The binder covered a patch of the mercuric transport protein periplasmic component made up of a cysteine-bearing loop, the face of the helix that follows it, and the end of a neighbouring helix with its adjoining loop. The middle of this surface is largely nonpolar, with lysine and arginine side chains around the rim.

Target sequence: MKIKWAAMVLLFFGSVTSYAAEADQTVVFDVQKMTCATCPIAVRTAIRRVDGVKSVRVSFEDKSAVVTFDPSTTSTAVIAKASTDVGFPATARVSE

Starting minibinder, 63 residues long: PPYSKEEVERVIRELLEAIKDFVENGGSPEEEALYLDFPENVKKNPEQVPAAELLIDELKAAQ

Predicted starting complex, target first:
Amino acid sequence: MKIKWAAMVLLFFGSVTSYAAEADQTVVFDVQKMTCATCPIAVRTAIRRVDGVKSVRVSFEDKSAVVTFDPSTTSTAVIAKASTDVGFPATARVSE
Amino acid sequence: PPYSKEEVERVIRELLEAIKDFVENGGSPEEEALYLDFPENVKKNPEQVPAAELLIDELKAAQ
Repeated sequence: MKIKWAAMVLLFFGSVTSYAAEADQTVVFDVQKMTCATCPIAVRTAIRRVDGVKSVRVSFEDKSAVVTFDPSTTSTAVIAKASTDVGFPATARVSE
Repeated sequence: PPYSKEEVERVIRELLEAIKDFVENGGSPEEEALYLDFPENVKKNPEQVPAAELLIDELKAAQ
């Protein structure tokens, strides 16, 4: 077969488009045992240390953390575990 | 795992020392008051000993 370049071009086009960057995700976590004024600092510190977390906003009033992260590096399960492991059980909120 | 009374007391002592050092190095009175709330919380919630360890490290790094 003498048309090697045509086959490579088709494969190349298919490969290039499936790609590149996933957008950062923002997910709200419900955080338990946030019973003290200092607790939000501890939760934020624990979550911020997770590789791939871009930002964390913890609300004592809402008992929640709003986390923006790179889904190719981390996940809601990893983030929830980070908070849970330091004594603040966290669950990703379903946004409905 | 459950944390012993001795372990909780050690962590509380270290946290109080870290808060004191933070204030002596220019930490604000509002932040001091905020951090001083956590030692009692660890007494009531021993599962939060790891959170206290994180706060100790954070306070030391802030200096």

The binder met this patch with its second and third helices and the loop between them. Its second helix lay near the target's Cys36 and Cys39, while its third reached across to the target's Ala46, Val86 and Phe88. A script chose the mutations, and each trial was built on and compared with the current lead, the best design so far. All structures and changes in binding described here were computed, and none was measured.

Trial 1 made Ala51Gly, and computed binding went down sharply. In the binder's third helix, Ala51 had rested against the target's Val86 and Phe88, and the variant could not be placed reliably on the target. Glycine removes the methyl group and makes a helix more flexible, and either effect could account for the loss.

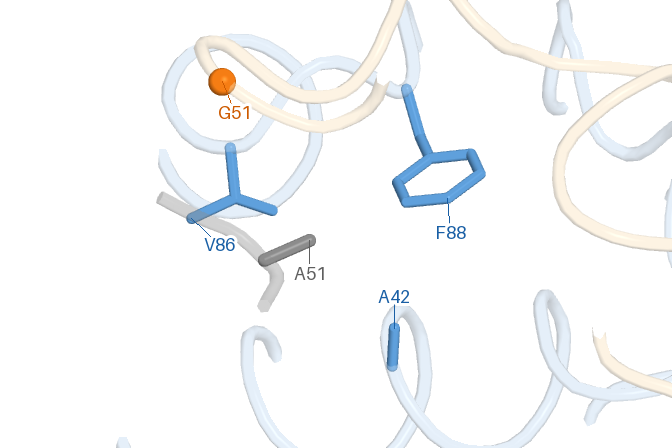
Ala51Gly overlaid on the earlier pose, with the old side chain in gray, the new residue in orange and the target's Ala42, Val86 and Phe88 in blue. Only one of the repeated predictions is pictured each time, with dashes for its possible hydrogen bonds; the text counts only contacts that most of the models share.

With Glu58Thr in trial 2, predicted affinity decreased. Glu58, further along the third helix, had only grazed the target's Thr45 and Arg48, yet the variant had no dependable binding arrangement. Such light contact explains little, though threonine gives up a negative charge near an arginine and is less comfortable in a helix.

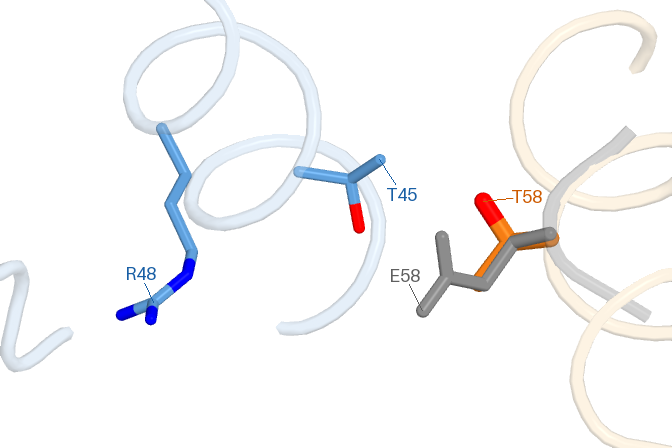
Glu58Thr beside the target's Thr45 and Arg48.

Phe38Asn, in trial 3, brought a large drop in computed binding. From the second helix, the binder's Phe38 had nestled among the target's Cys36, Thr38, Cys39 and Phe88, with its backbone hydrogen-bonded to that threonine. No convincing complex emerged with asparagine, which is probably too small and polar to stand in for the ring.

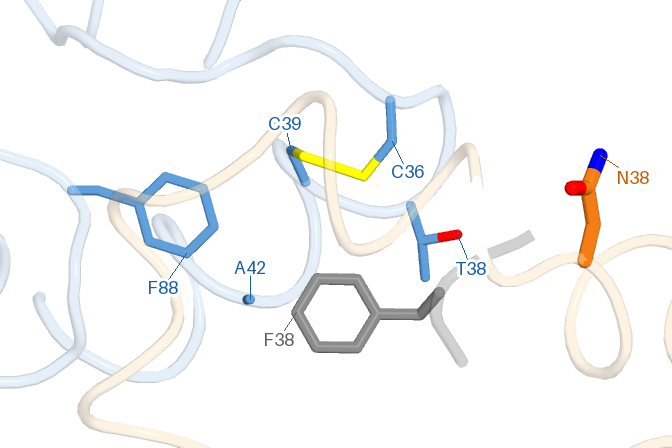
Phe38Asn on the earlier pose, among the target's Cys36, Thr38, Cys39 and Phe88.

Trial 4 combined Glu47Pro+Glu58Asn, and predicted affinity decreased steeply. Glu47, in the binder's connecting loop, had formed a salt bridge with the target's Lys33, while Glu58 lay near the target's Arg48. The variant's placement was uncertain. Losing acids near positive side chains or constraining the loop with proline could be responsible, but the mutations' effects could not be separated.

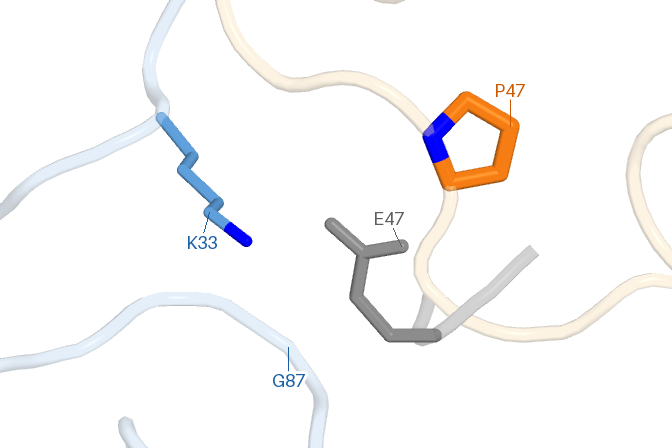
Glu47Pro superimposed on the earlier pose, near the target's Lys33 and Gly87.

In trial 5, Leu34Ile+Asn41Glu sent computed binding far down. On the second helix, Leu34 had touched the target's Ala37, Thr38 and Ile41, and Asn41 had hydrogen-bonded to the target's Thr35 while leaning on Cys36. No trustworthy new contacts could be assigned. A charge beside the cysteine loop may have been costly, although the reshaped side chain at binder position 34 could also have contributed.

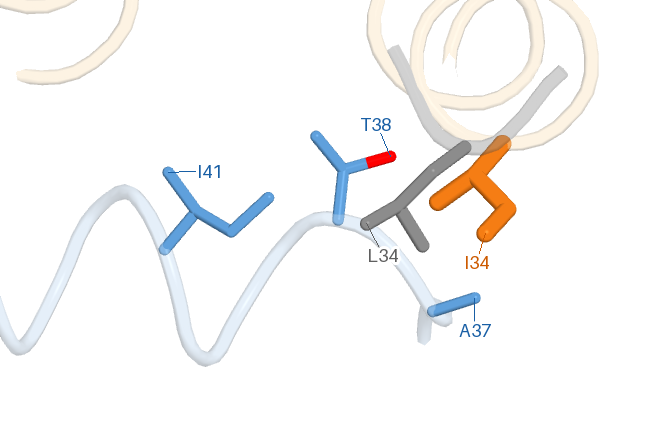
Leu34Ile on the earlier pose, with the target's Ala37, Thr38 and Ile41.

Glu58Pro followed in trial 6, with a large decrease in predicted affinity. Like threonine, proline removed the acid near the target's Arg48 and left the binding mode unresolved. It also lacks the backbone hydrogen that a helix uses for bonding, so distortion of the third helix may explain the greater loss.

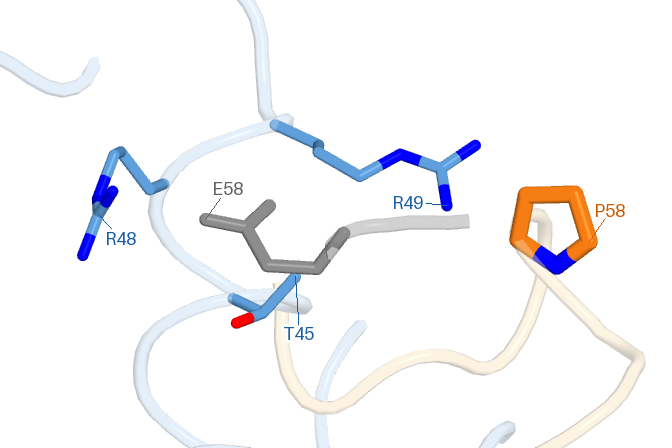
Glu58Pro overlaid on the earlier pose, facing the target's Thr45, Arg48 and Arg49.

Trial 7 paired Phe38Leu+Glu47Arg, and computed binding went down a long way. The model found no settled position for this binder. Leucine is nonpolar but would fill less of the space by the target's cysteines than the ring did, and arginine puts a positive charge where the target's Lys33 had a negative partner. Either change might have been enough.

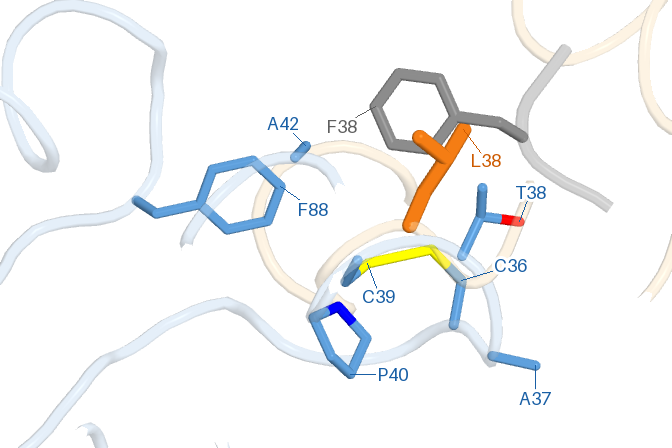
Phe38Leu on the earlier pose, surrounded by target residues including Cys36, Thr38, Cys39 and Phe88.

After Asn41Gly in trial 8, predicted affinity decreased greatly. Glycine has no side chain to bond with the target's Thr35 or cover Cys36, and no reliable complex was obtained. The result suggests that this spot on the second helix needs filling, though a looser helix is another possible cause.

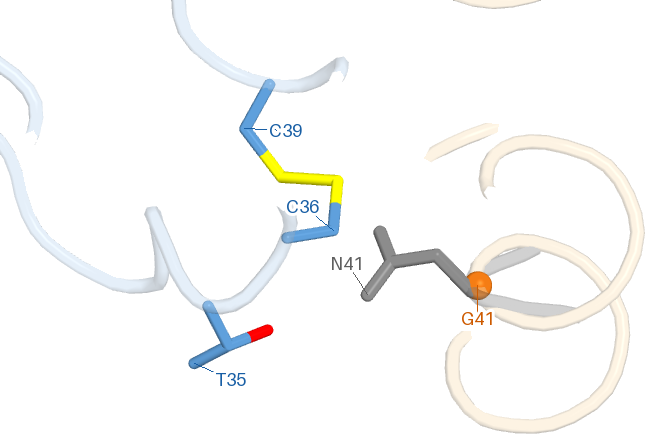
Asn41Gly placed on the earlier pose, beside the target's Thr35, Cys36 and Cys39.

Trial 9 made Asn41His, and computed binding went up sharply. Histidine gave up asparagine's hydrogen bond to the target's Thr35 and instead lay against Thr35, Cys36 and Cys39. The binder's Phe38 lost its contact with Cys39, while its Glu58 gained a salt bridge to the target's Arg48. A flat, moderately polar ring plausibly fits the cysteine site better than a small amide does. This design became the current lead.

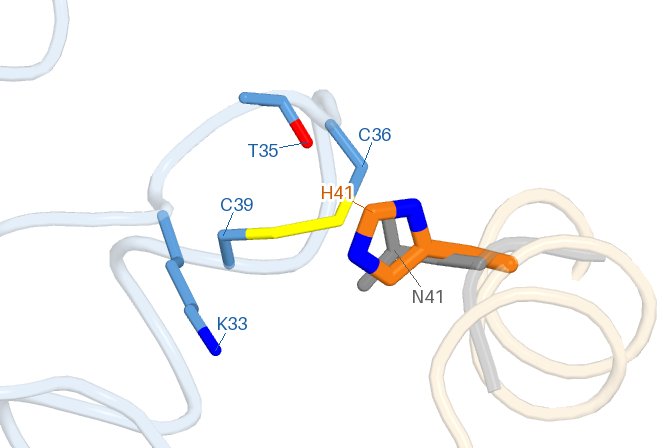
Asn41His with the target's Lys33, Thr35, Cys36 and Cys39.

Adding Leu34Ile+Asp57Glu in trial 10 increased predicted affinity. The binder's Ile34 kept the backbone hydrogen bond to the target's Thr38 but lost leucine's contacts with Ala37 and Ile41. Position 57, in the third helix, had no lasting contact with the target before or after. The contacts therefore do not explain the gain, although glutamate generally suits helices better than aspartate. Both mutations were carried forward, and their success makes Asn41Glu the likelier culprit in trial 5.

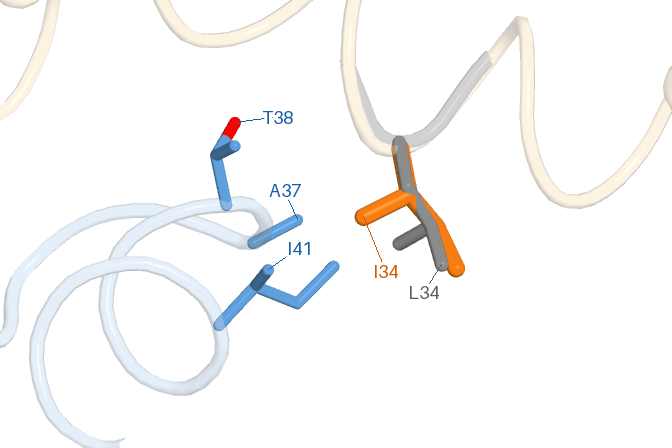
Leu34Ile next to the target's Ala37, Thr38 and Ile41.

Leu55Gln+Glu58Lys, in trial 11, drove computed binding down heavily. In the current lead's third helix, Leu55 sat against the target's Thr38, Ile41 and Ala42, and Glu58 paired with the target's Arg48. The variant could not be positioned with any certainty. A polar amide on a mostly nonpolar patch and a lysine facing an arginine are both plausible liabilities.

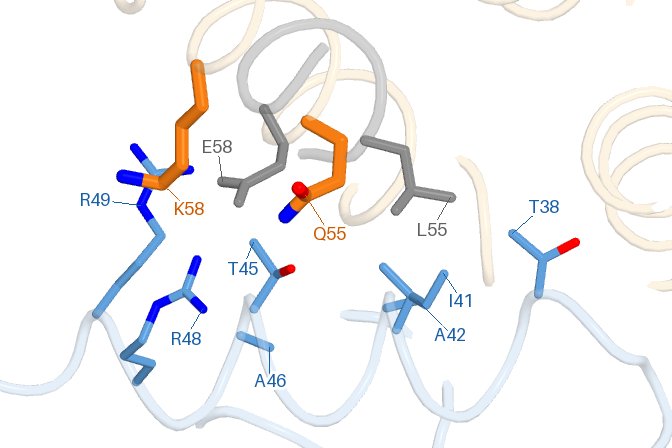
Leu55Gln+Glu58Lys on the earlier pose, along target residues including Thr38, Ile41, Ala42 and Arg48.

Trial 12 introduced Asp37Glu+His41Gln into the second helix, and the decrease in predicted affinity was large. Glu37 kept aspartate's hydrogen bond to the backbone of the target's Ala37, though not its close packing there. Gln41 hydrogen-bonded to the target's Thr35 and still touched both cysteines. The target's Thr38 gained contact with the binder's Ile34 but lost its hydrogen bond to the Phe38 backbone. That bond or the histidine ring may have mattered, but so much survived that the contacts hardly explain the size of the drop.

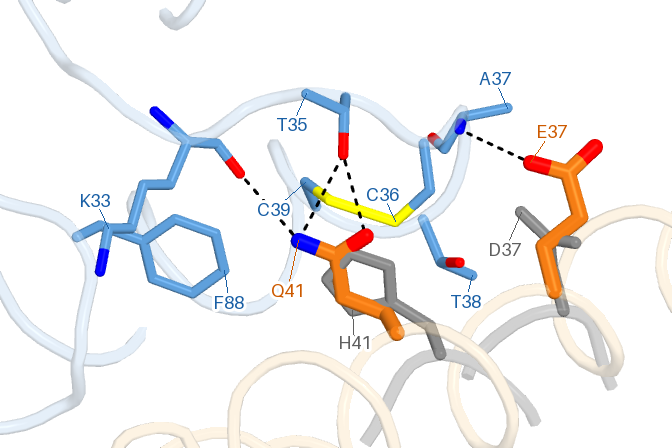
Asp37Glu+His41Gln with target residues including Thr35, Cys36, Ala37, Thr38 and Cys39.

Asp37Gln alone, in trial 13, left computed binding about the same. Glutamine also kept the hydrogen bond to the target's Ala37 backbone while losing the packing, and the binder's Ile34 again met the target's Thr38. A negative charge thus seemed unnecessary here, which points tentatively to His41Gln as the trouble in trial 12. The current lead kept Asp37.

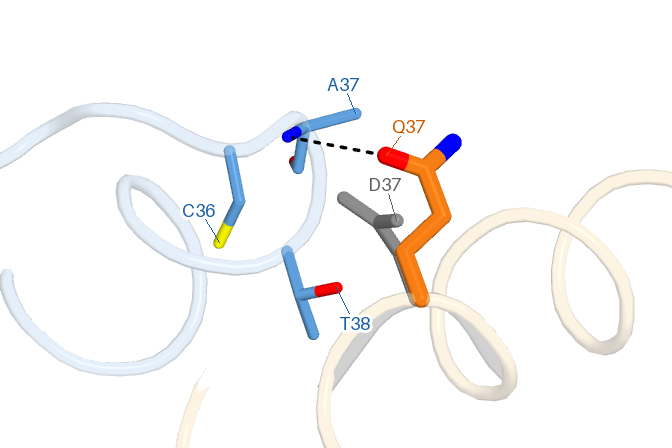
Asp37Gln beside the target's Cys36, Ala37 and Thr38.

When trial 14 made Phe38Gln, predicted affinity decreased severely. The ring had been in contact with the target's Cys36, Thr38 and Phe88, and without it the model gave no firm arrangement. Glutamine is longer than asparagine yet also fared badly, suggesting that the site favors a broad nonpolar surface over an amide of either length.

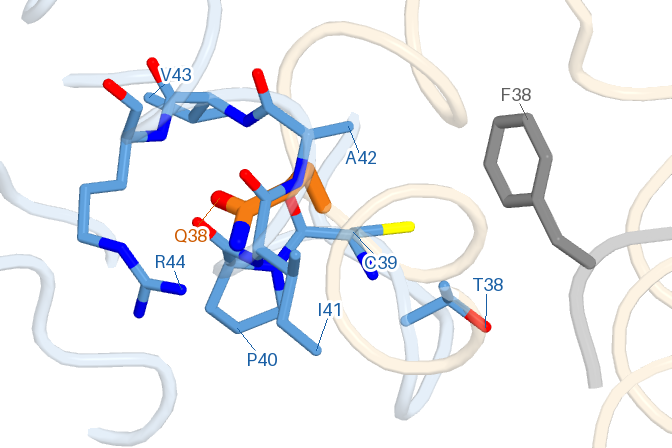
Phe38Gln overlaid on the earlier pose, with the target's stretch from Thr38 to Arg44.

Trial 15 tested Glu31Met, and computed binding went up. Glu31, in the second helix, had made no persistent contact with the target, and methionine only brushed the target's Ile41. A flexible nonpolar side chain may be a better neighbour for isoleucine than an acid is, but so faint a contact is at best a partial explanation. Met31 joined the current lead.

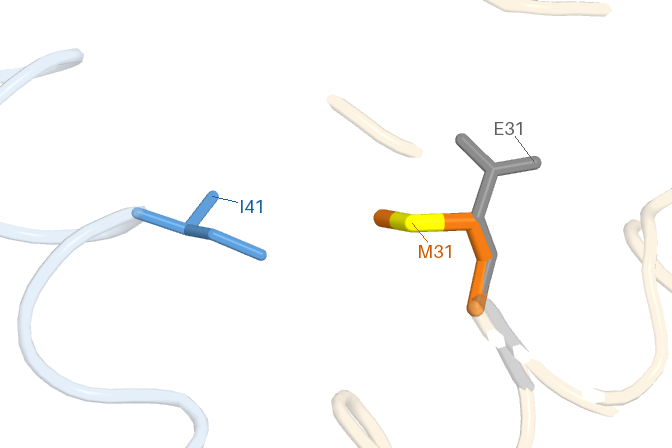
Glu31Met near the target's Ile41.

With Pro50Gly in trial 16, predicted affinity decreased. Pro50, near the start of the third helix, had pressed against the target's Val86, which glycine scarcely reached. The binder's Leu54 also lost Val86, and its Leu55 lost the target's Thr38. Proline probably both supplied nonpolar surface and helped hold the helix in position.

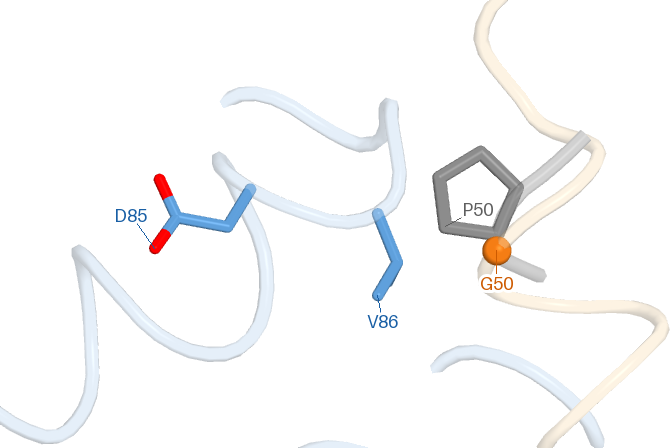
Pro50Gly beside the target's Asp85 and Val86.

Glu58Asp, in trial 17, produced no clear change in computed binding. The shorter acid preserved the salt bridge to the target's Arg48 and added contact with Thr45. Since every variant that removed this acid had lost ground, charge appeared to matter more than length. Glu58 stayed in the current lead.

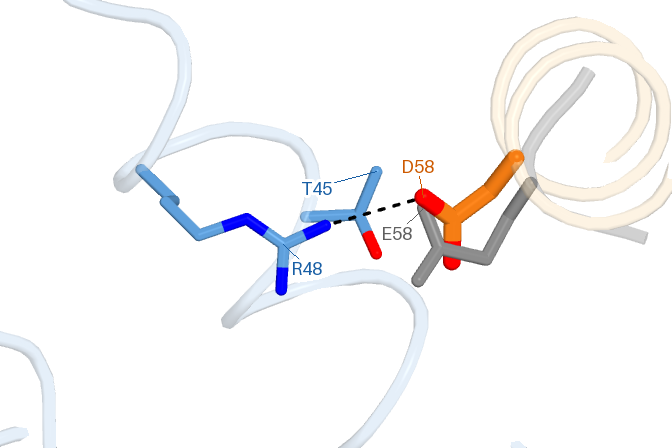
Glu58Asp with the target's Thr45 and Arg48.

Trial 18 combined His41Leu+Leu55Tyr, and predicted affinity decreased by a wide margin. No well-defined complex was found. Leucine lacks the flat, polar ring that had covered the target's Thr35 and cysteines, and tyrosine may be too bulky for the space by the target's Thr38, Ile41 and Ala42. Neither mutation was tested alone, so the blame could not be divided.

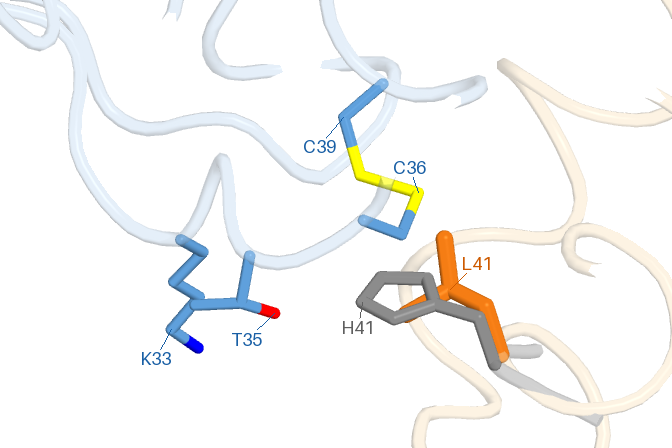
His41Leu on the earlier pose, near the target's Lys33, Thr35, Cys36 and Cys39.

The best design overall was the one from trial 15, carrying Glu31Met+Leu34Ile+Asn41His+Asp57Glu. Its computed binding was far above that of the starting design, and its interface was modelled with confidence.

Final sequence: PPYSKEEVERVIRELLEAIKDFVENGGSPEMEAIYLDFPEHVKKNPEQVPAAELLIEELKAAQ

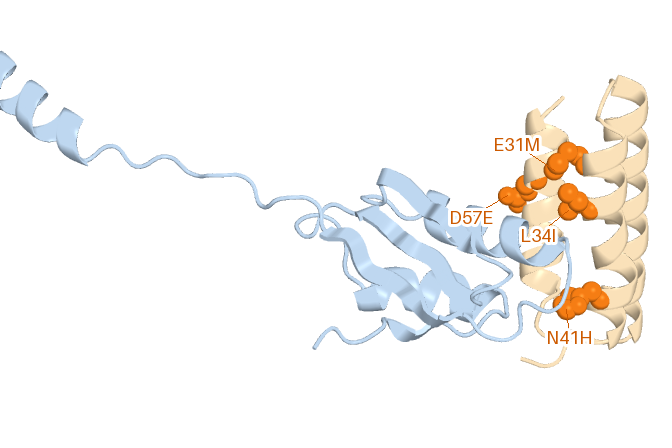
The final complex, with the target in pale blue, the binder in pale orange and the side chains that differ from the start as orange spheres.

For this target, the predictions favor rings beside the cysteines: histidine at binder position 41, against the target's Thr35, Cys36 and Cys39, and phenylalanine at position 38, against the target's Cys36 and Thr38. Nearby, the binder's backbone at positions 34 and 38 bonded to the target's Thr38, and either aspartate or glutamine at position 37 could bond to the backbone of the target's Ala37. Along the third helix, they favor the nonpolar Pro50, Ala51, Leu54 and Leu55, covering the target from Val86 and Phe88 across to Ile41, although Leu54 was never varied and Leu55 changed only in paired mutations.

At the rim, the predictions favor an acid at binder position 58 for the target's Arg48, probably another at position 47 for Lys33, and methionine over glutamate at position 31. They argue against glycine at binder positions 41, 50 and 51, amides in place of Phe38, and threonine or proline at position 58. Positive charges opposite the target's lysine and arginine also look unfavorable, though that evidence came only from paired mutations.